The target is uteroglobin, a small secreted protein, here from a laurasiatherian mammal; the sequence may cover only one domain. Its binding site is a broad, mostly helical surface of hydrophobic side chains, interspersed with polar and charged ones.

Target sequence: MKPAIAFALVSLALCCSPASAEICSSFLDVVKTLIVGTPSSFETAVDVFSPDADMKVATNGLKKLLDSIPENKKDSIMRLMEKIIKSPQCA

Starting design, a 69-residue minibinder: SSDSEDEDKAVKKLKKKLKKFVPKALKDKKPELKKILDDDKLSDKLFDKLEKFFPKLLEKIVDEVAKRG

The two are predicted to dock like this:
């Protein structure tokens, strides 16, 4: 695994290709809007990606659920989402 | 000549990996989510919605980025 540290850095650069980085960054941006945005700003952020009807329904319901959560817990949820997105598979 | 086909296969493979990755990552973090919310019903509701929404969102993002690339 020690030789793999250098290999992991090269693999991370390859996994962080322009397309992968843009995909993960765009995903995180939408998730940030979900947690700290308004319903309209979240819907707009999702609309950029041409959501189907199921996603549009889910967008509305998910935002209402997230808005019912106390603010102090939203910070912890945001950090949890960042852990999911910034894992080696996305980076 | 094969570079364009290799990119299409790579995008398809990436989309497939990410669609599997996000539900697995959510599952791994479910105990932490429950601890944060301290409410089993709310946690189960949120998890269920995220598990369905995140893979679809990611798929649409990959498609949009691939169209622009």
């Amino acid at each position: 695994m020690k030789p793999a540290i250098a290999f992991a850095l090269v693999s991370l650069a390859l996994c962080c290709s322009p397309a992968s980085a843009e995909i993960c960054s765009s995903f995180l941006d939408v998730v940030k809007t979900l947690i700290v945005g308004t319903p309209s700003s979240f819907e707009t952020a999702v609309d950029v990606f041409s959501p189907d009807a199921d996603m549009k329904v889910a967008t509305n319901g998910l935002k209402k659920l997230l808005d019912s959560i106390p603010e102090n817990k939203k910070d912890s949820i945001m950090r949890l989402m960042e852990k999911i997105i910034k894992s080696p598979q996305c980076a | 000549s094969s570079d364009s086909e290799d990119e299409d296969k790579a995008v398809k493979k990436l989309k497939k990996k990410l669609k599997k990755f996000v539900p697995k990552a959510l599952k791994d973090k479910k105990p932490e989510l429950k601890k944060i919310l301290d409410d089993d019903k709310l946690s189960d509701k949120l998890f269920d919605k995220l598990e369905k929404f995140f893979p679809k969102l990611l798929e649409k993002i990959v498609d949009e980025v691939a169209k622009r690339g």

All structures and outcomes here are computed, so better and worse reflect predictions about the interface, with no affinity measured.

At the start, the binder's first helix lies along target Leu80 and Ile84, while its second runs from target Leu65 and Leu62 across to Phe27 and Ile23. Each round makes replacements in the current lead, the best binder design so far.

## Round 1: position 57

Leucine 57 to phenylalanine enlarges a second-helix residue that rests against target Phe27, Val30 and Met55. Taken on its own, the replacement appears to strongly disfavor predicted binding, and it is dropped.

The ring keeps those partners and adds target Val46 and Phe49. However, binder Phe53 loses target Phe42, binder Lys60 loses target Phe49, and the salt bridge from binder Lys56 to target Asp52 breaks. The extra bulk probably displaces its neighbors.

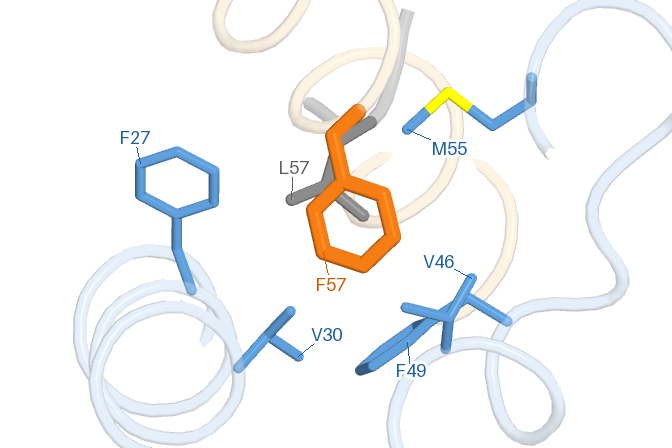
Leucine 57 (gray) to phenylalanine (orange), with target Phe27, Val30, Val46, Phe49 and Met55 in blue. In every panel, a dashed line is a polar contact in that particular model; a bond that most other predictions lack is treated as absent in the text.

## Round 2: positions 38, 53 and 54

This round combines aspartate 38 to tyrosine, phenylalanine 53 to methionine and phenylalanine 54 to tyrosine. Asp38, in the binder's loop, grazes target Lys73. On the second helix, Phe53 meets target Phe42, Thr59 and Leu62, and Phe54 meets target Phe27, Val31 and Met81. Against the target, the trio makes for a much worse predicted binder, and the lead stands.

The variant cannot be placed reliably. A hydroxyl in the nonpolar surroundings of position 54 may be costly, but no replacement is isolated.

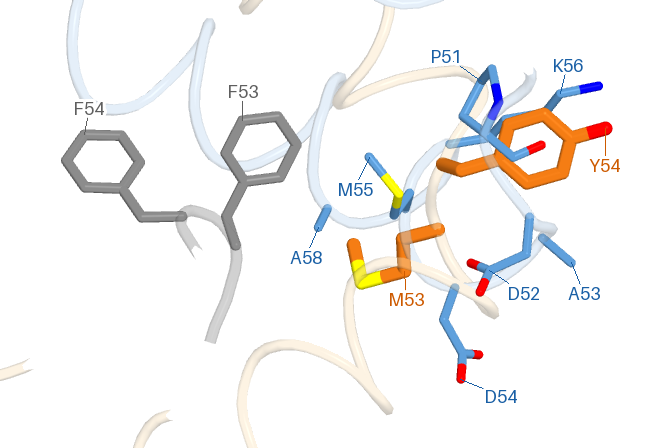
Phenylalanine 54 to tyrosine and phenylalanine 53 to methionine, overlaid on the earlier pose, with target Pro51, Asp52, Met55 and Ala58.

## Round 3: positions 37, 61 and 68

The replacements are leucine 37 to tyrosine, isoleucine 61 to tyrosine and arginine 68 to glycine. Leu37 ends the first helix, touching target Ile69 and making a backbone hydrogen bond to target Lys73. On the second, Ile61 sits among target Ile23, Ser26, Phe27 and Phe49, while Arg68 skims target Glu22 and Val48. The predicted outcome is a large loss of binding, and none is kept.

No dependable bound structure emerges. Tyrosine may be too large for position 61, though either other change could contribute.

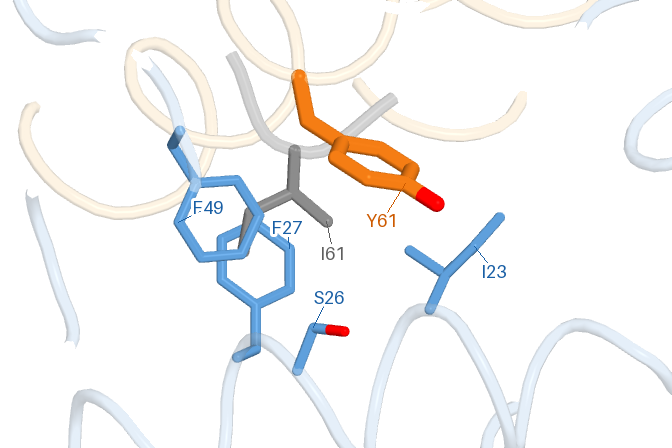
Isoleucine 61 to tyrosine, with target Ile23, Ser26, Phe27 and Phe49.

## Round 4: position 17

Lysine 17 to arginine alters a first-helix residue with no consistent target contact. Predicted binding under this replacement is preserved, and the lead keeps lysine.

Arginine only brushes target Gln89. With the same charge and so little contact, it probably changes little.

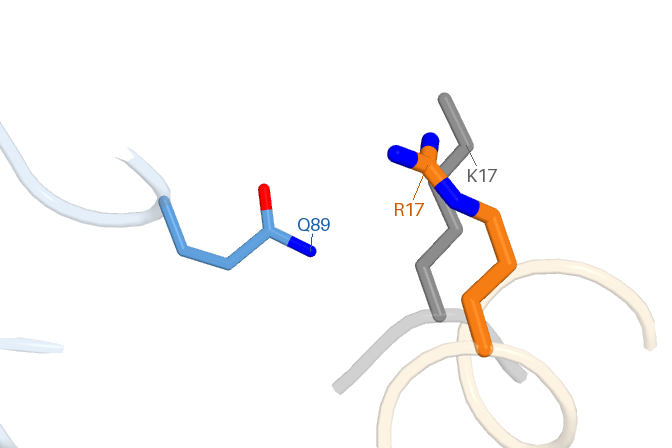
Lysine 17 to arginine, with target Gln89.

## Round 5: position 54

Phenylalanine 54 to arginine replaces the ring lying against target Phe27, Val31 and Met81. The sequence containing it is predicted to bind far more loosely and is set aside.

Its placement is too uncertain to read contacts from. A likely cause is the cost of stripping water from a charged group among nonpolar side chains.

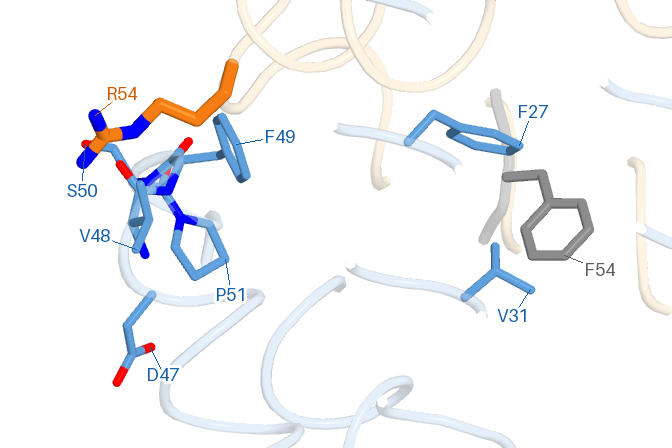
Phenylalanine 54 to arginine, overlaid on the earlier pose, with target Phe27, Val31 and Asp47 through Pro51.

## Round 6: position 54

Phenylalanine 54 to leucine changes the same ring, beside target Phe27, Val31 and Met81. When it is introduced into the current lead, modelled binding holds steady, and phenylalanine stays.

Leucine retains only target Phe27. Set beside the arginine result, this suggests that nonpolar character matters more here than the ring's full reach.

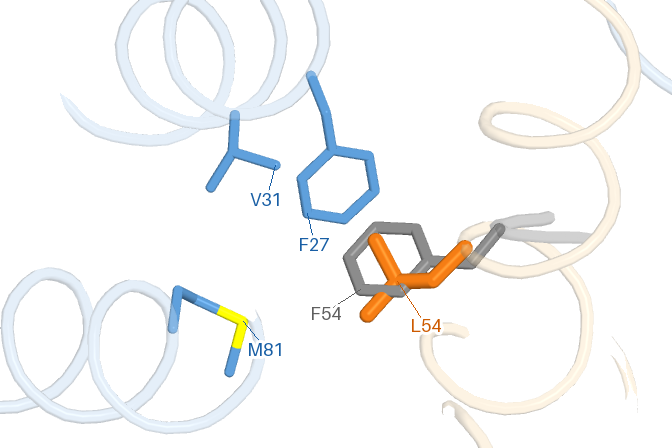
Phenylalanine 54 to leucine, with target Phe27, Val31 and Met81.

## Round 7: position 18

Leucine 18 to phenylalanine changes a first-helix residue that scarcely reaches target Ile23 and Gln89. Taken on its own, it appears to favor binding in the prediction, and the variant becomes the current lead.

Phe18 settles against target Ser20, Ile23, Cys24, Gln89 and Cys90. The broader side chain seems to fill space that leucine leaves open, bridging two stretches far apart in the target's sequence.

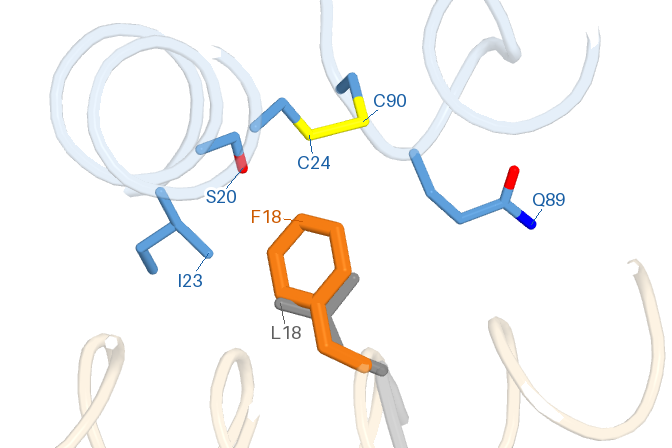
Leucine 18 to phenylalanine, with target Ser20, Ile23, Cys24, Gln89 and Cys90.

## Round 8: positions 53, 58 and 61

The second helix takes phenylalanine 53 to arginine, leucine 58 to phenylalanine and isoleucine 61 to glutamate. Phe53 contacts target Phe42, Met55, Thr59 and Leu62; Leu58 contacts target Phe27; and Ile61 contacts target Ile23, Ser26, Phe27 and Phe49. Against the target, the set makes for a much worse computed binder and is discarded.

The prediction yields no trustworthy arrangement. Placing two charges on the hydrophobic face is a plausible cause, although the effects cannot be separated.

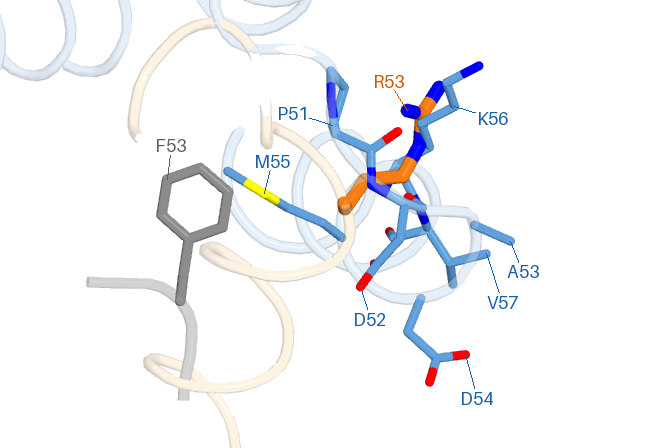
Phenylalanine 53 to arginine, overlaid on the earlier pose, with target Pro51 through Val57.

## Round 9: positions 18, 25 and 46

Phenylalanine 18 to tryptophan comes with alanine 25 to isoleucine and leucine 46 to phenylalanine. Phe18 touches target Ser20, Ile23, Cys24, Gln89 and Cys90. Ala25, on the first helix, touches target Ile84, and Leu46, on the second, touches target Leu65 and Leu66. The outcome is a predicted loss of binding, so the lead is unchanged.

Trp18 gives up target Ser20, Ile25 finds no new partner, and Phe46 adds target Leu62 and Ile77. Binder Lys17 and Phe21 lose target Gln89 and Ser87, respectively. Three larger side chains together may nudge the first helix out of position.

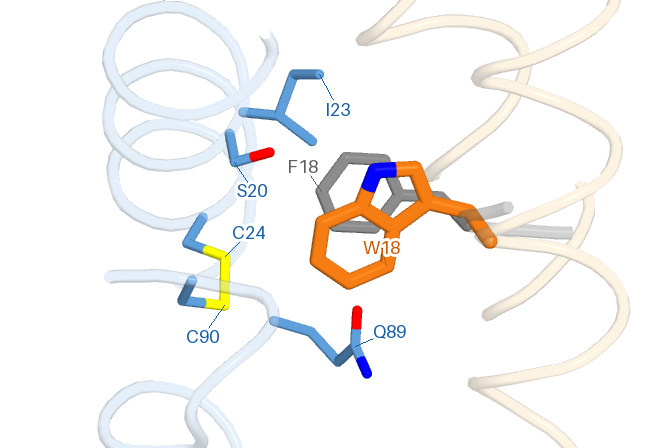
Phenylalanine 18 to tryptophan, with target Ser20, Ile23, Cys24, Gln89 and Cys90.

## Round 10: position 37

Leucine 37 to isoleucine reshapes the residue that meets target Ile69 and forms a backbone hydrogen bond with target Lys73. Binding under this replacement is expected to be preserved, and leucine remains.

Both interactions survive, though binder Lys56 slips off target Met55. A backbone bond needs no particular side chain, and either isomer apparently covers this patch.

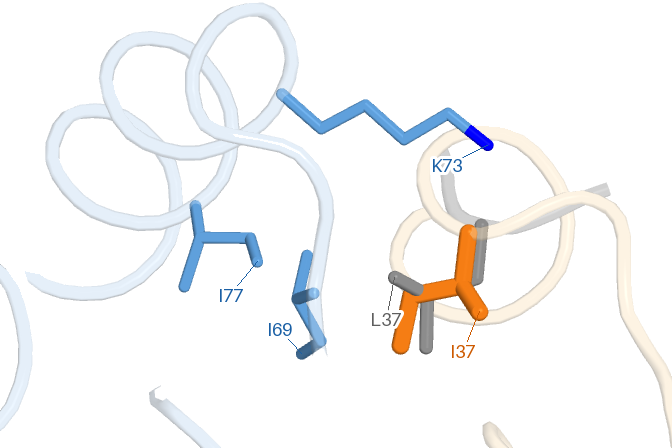
Leucine 37 to isoleucine, with target Ile69, Lys73 and Ile77.

## Round 11: positions 18, 49 and 50

The replacements are phenylalanine 18 to asparagine, lysine 49 to alanine and leucine 50 to phenylalanine. Phe18 spans the target patch around Ile23 and Gln89. On the second helix, Lys49 lies along target Gly61, Leu62 and Leu65, and Leu50 touches target Leu62. The resulting sequence is modelled as binding much more loosely and is not retained.

Asn18 has no stable contact, Ala49 only grazes target Leu62 and Leu65, and Phe50 adds target Leu66. Binder Lys17 and Phe21 again lose target Gln89 and Ser87. Packing lost by the two shortened side chains probably outweighs anything the new ring supplies.

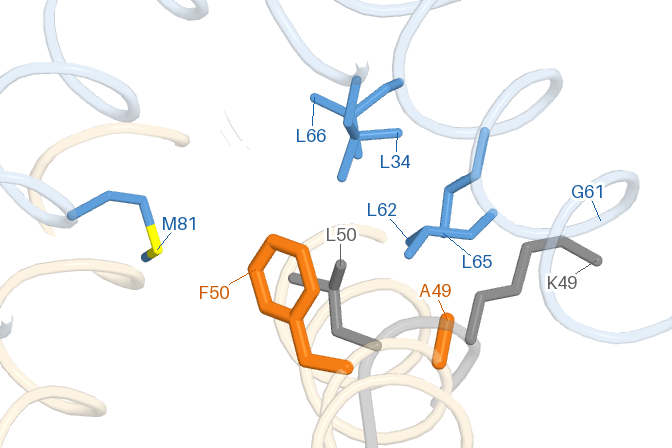
Leucine 50 to phenylalanine and lysine 49 to alanine, with target Gly61, Leu62, Leu65 and Leu66.

## Round 12: position 58

Leucine 58 to isoleucine moves the branch point of a second-helix side chain resting on target Phe27. When it enters the current lead, predicted binding improves, and Ile58 is carried forward with Phe18.

Its own partner is unchanged. On the first helix, binder Phe21, Val22 and Leu33 gain target Cys90, Phe27 and Ile77, respectively, while binder Ile36 loses target Leu80. The new shape may let the helix pair seat better.

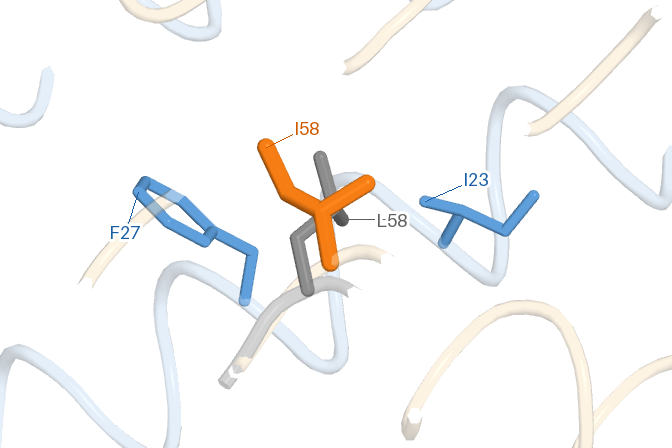
Leucine 58 to isoleucine, with target Ile23 and Phe27.

## Round 13: position 61

Isoleucine 61 to glutamine changes the residue surrounded by target Ile23, Ser26, Phe27 and Phe49. Taken alone, it appears to weigh heavily against predicted binding, and isoleucine stays.

Gln61 hydrogen-bonds to the backbone of target Ser26 but loses target Ile23. Some packing appears elsewhere, yet binder Lys17 loses its hydrogen bond to target Gln89, and binder Phe21 and Glu64 lose target Cys90 and Phe49. The new bond probably cannot repay the cost of burying an amide.

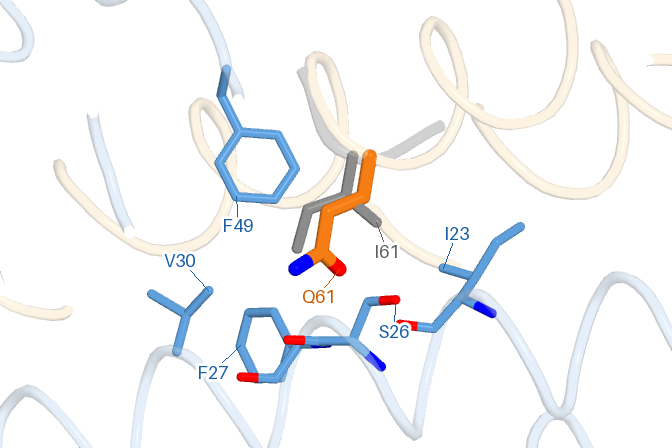
Isoleucine 61 to glutamine, with target Ile23, Ser26, Phe27, Val30 and Phe49.

## Round 14: position 17

Lysine 17 to arginine returns in a new setting: the lysine now hydrogen-bonds to target Ser20 and to the backbone of target Gln89, which it also lies against. The replacement makes for an essentially unchanged predicted binder and is not adopted.

Arginine bonds to both residues, and binder Ile36 regains target Leu80. Either long, positive hydrogen-bond donor seems to serve.

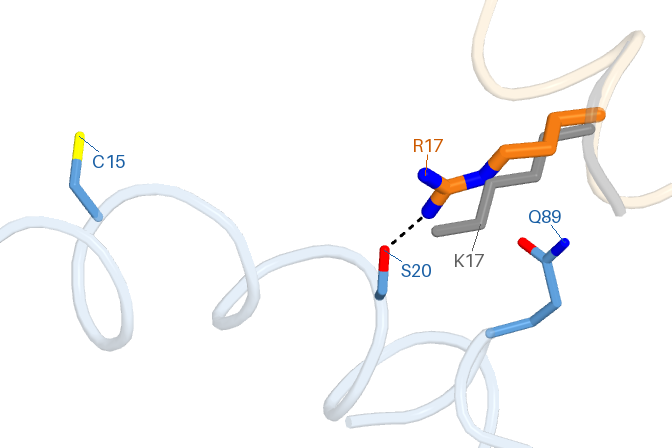
Lysine 17 to arginine, with target Cys15, Ser20 and Gln89.

## Round 15: positions 17, 18 and 42

This round joins lysine 17 to histidine, phenylalanine 18 to asparagine and leucine 42 to tyrosine. Lys17 bonds to target Ser20 and Gln89; Phe18 covers target Ser20, Ile23 and Cys24; and Leu42, early in the second helix, touches target Leu65. The computed outcome is a large loss of binding, and the lead stands.

His17 loses the hydrogen bonds and Asn18 disengages, while Tyr42 keeps target Leu65 and bonds to target Ser68. Binder Phe21, Val22 and Ala25 shed contacts, though Lys29 and Ile36 gain some. Both Asn18 variants fare poorly, which casts suspicion on losing the ring without proving it responsible.

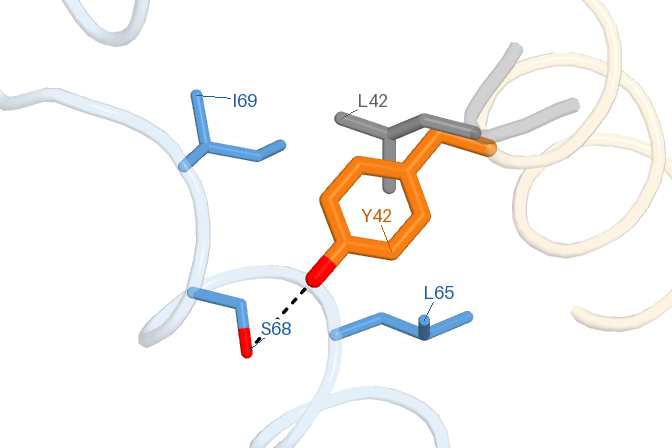
Leucine 42 to tyrosine, with target Leu65, Ser68 and Ile69.

## Round 16: position 42

Leucine 42 to glutamine puts a polar side chain where leucine meets target Leu65. Modelled binding is preserved, and the lead keeps leucine.

Gln42 makes only glancing contact with target Leu65, Ser68 and Ile69, and binder Ile36 regains target Leu80. Close packing at position 42 seems dispensable.

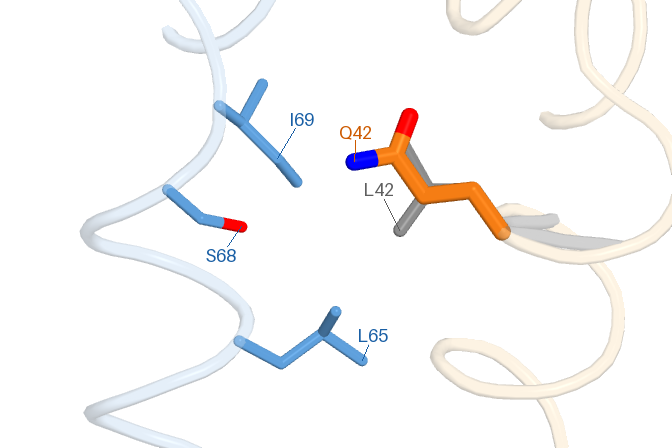
Leucine 42 to glutamine, with target Leu65, Ser68 and Ile69.

## Round 17: position 68

Arginine 68 to asparagine shortens a residue at the second helix's end that lightly touches target Glu22 and Val48. The sequence containing it is predicted to bind about as tightly, and arginine remains.

Asn68 has no lasting target contact, suggesting that the arginine contributes little in this lead.

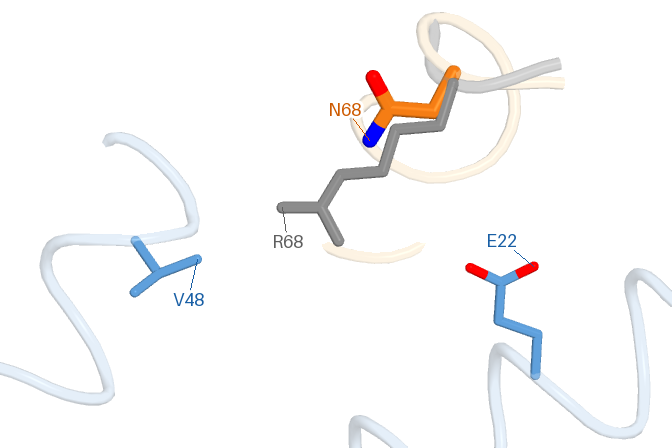
Arginine 68 to asparagine, with target Glu22 and Val48.

## Round 18: position 29

Lysine 29 to asparagine alters a first-helix residue lying against target Leu80. When it is introduced, predicted binding holds steady, leaving the current lead in place.

Asn29 keeps that contact, adds target Ile84 and hydrogen-bonds to target Lys83. Binder Ile36, Phe53 and Ile58 gain packing while Val22, Ala25 and Leu33 lose some, so the changes may cancel.

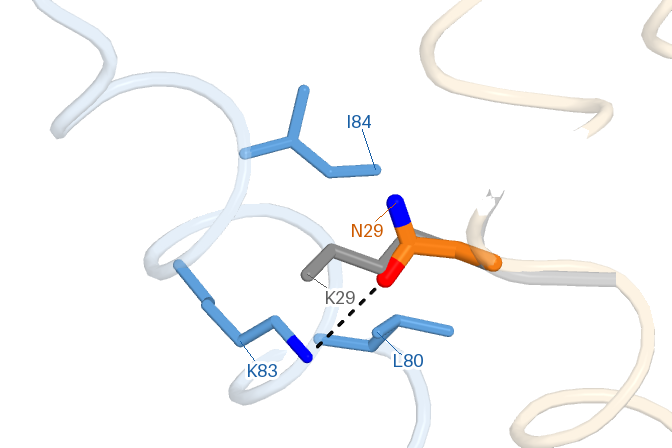
Lysine 29 to asparagine, with target Leu80, Lys83 and Ile84.

## Round 19: positions 9, 56 and 69

The replacements are lysine 9 to alanine, lysine 56 to methionine and glycine 69 to glutamine. Lys56, on the second helix, touches target Met55, while first-helix Lys9 and terminal Gly69 have no regular target partner. Taken together, they appear to favor predicted binding, and all three join the lead.

Met56 lies against target Asp54 and Met55, Gln69 reaches target Leu14, and Ala9 remains unengaged. Binder Lys60 forms a salt bridge with target Asp52, and binder Ile36 regains target Leu80. Added contact around the interface's edge may explain the gain, but no single replacement can be credited.

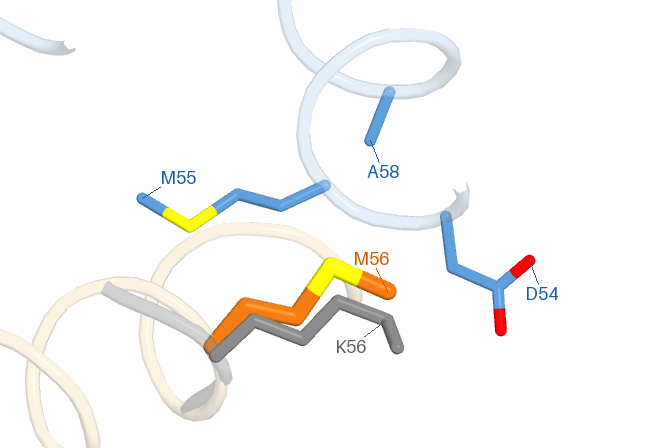
Lysine 56 to methionine, with target Asp54, Met55 and Ala58.

## The best design and what the target favors

The best design overall is: SSDSEDEDAAVKKLKKKFKKFVPKALKDKKPELKKILDDDKLSDKLFDKLEKFFPMLIEKIVDEVAKRQ

It carries Ala9, Phe18, Met56, Ile58 and Gln69, and is predicted to bind far better than the start, with a confidently modelled interface. Its first helix now also engages target Phe7, Val10, Ser11, Leu14 and Cys15, and binder Arg68 forms a salt bridge with target Glu22.

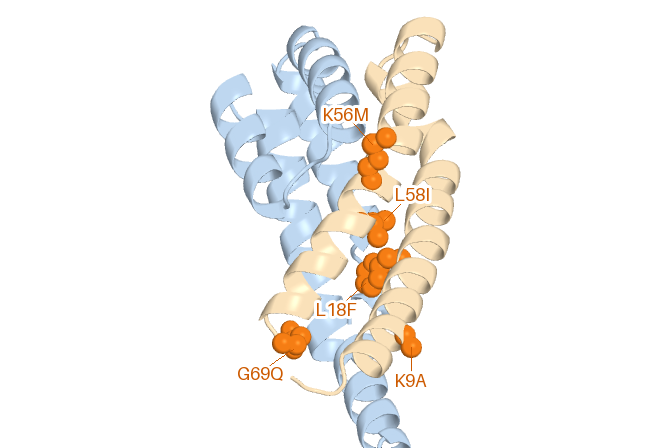
The whole final complex, with the target pale blue, the binder pale orange and side chains that differ from the start as orange spheres.

The predictions favor a closely fitted hydrophobic face around target Ile23 and Phe27. On the binder, that means phenylalanine at 18, phenylalanine or leucine at 54, leucine at 57, and isoleucine at 58 and 61. Binder Lys49 and Phe53 extend this face over target Leu62, although neither is tested alone. Lysine or arginine suits position 17, leucine or isoleucine suits 37, and positions 29, 42 and 68 tolerate neutral polar side chains. Ala9, Met56 and Gln69 are favored as a group.

The predictions argue against arginine at 54, glutamine at 61 and phenylalanine at 57, and less certainly against a small polar residue at 18. They favor extra bulk where it appears to fill a gap, and disfavor a new ring or hydrogen bond that comes at the expense of the central hydrophobic fit.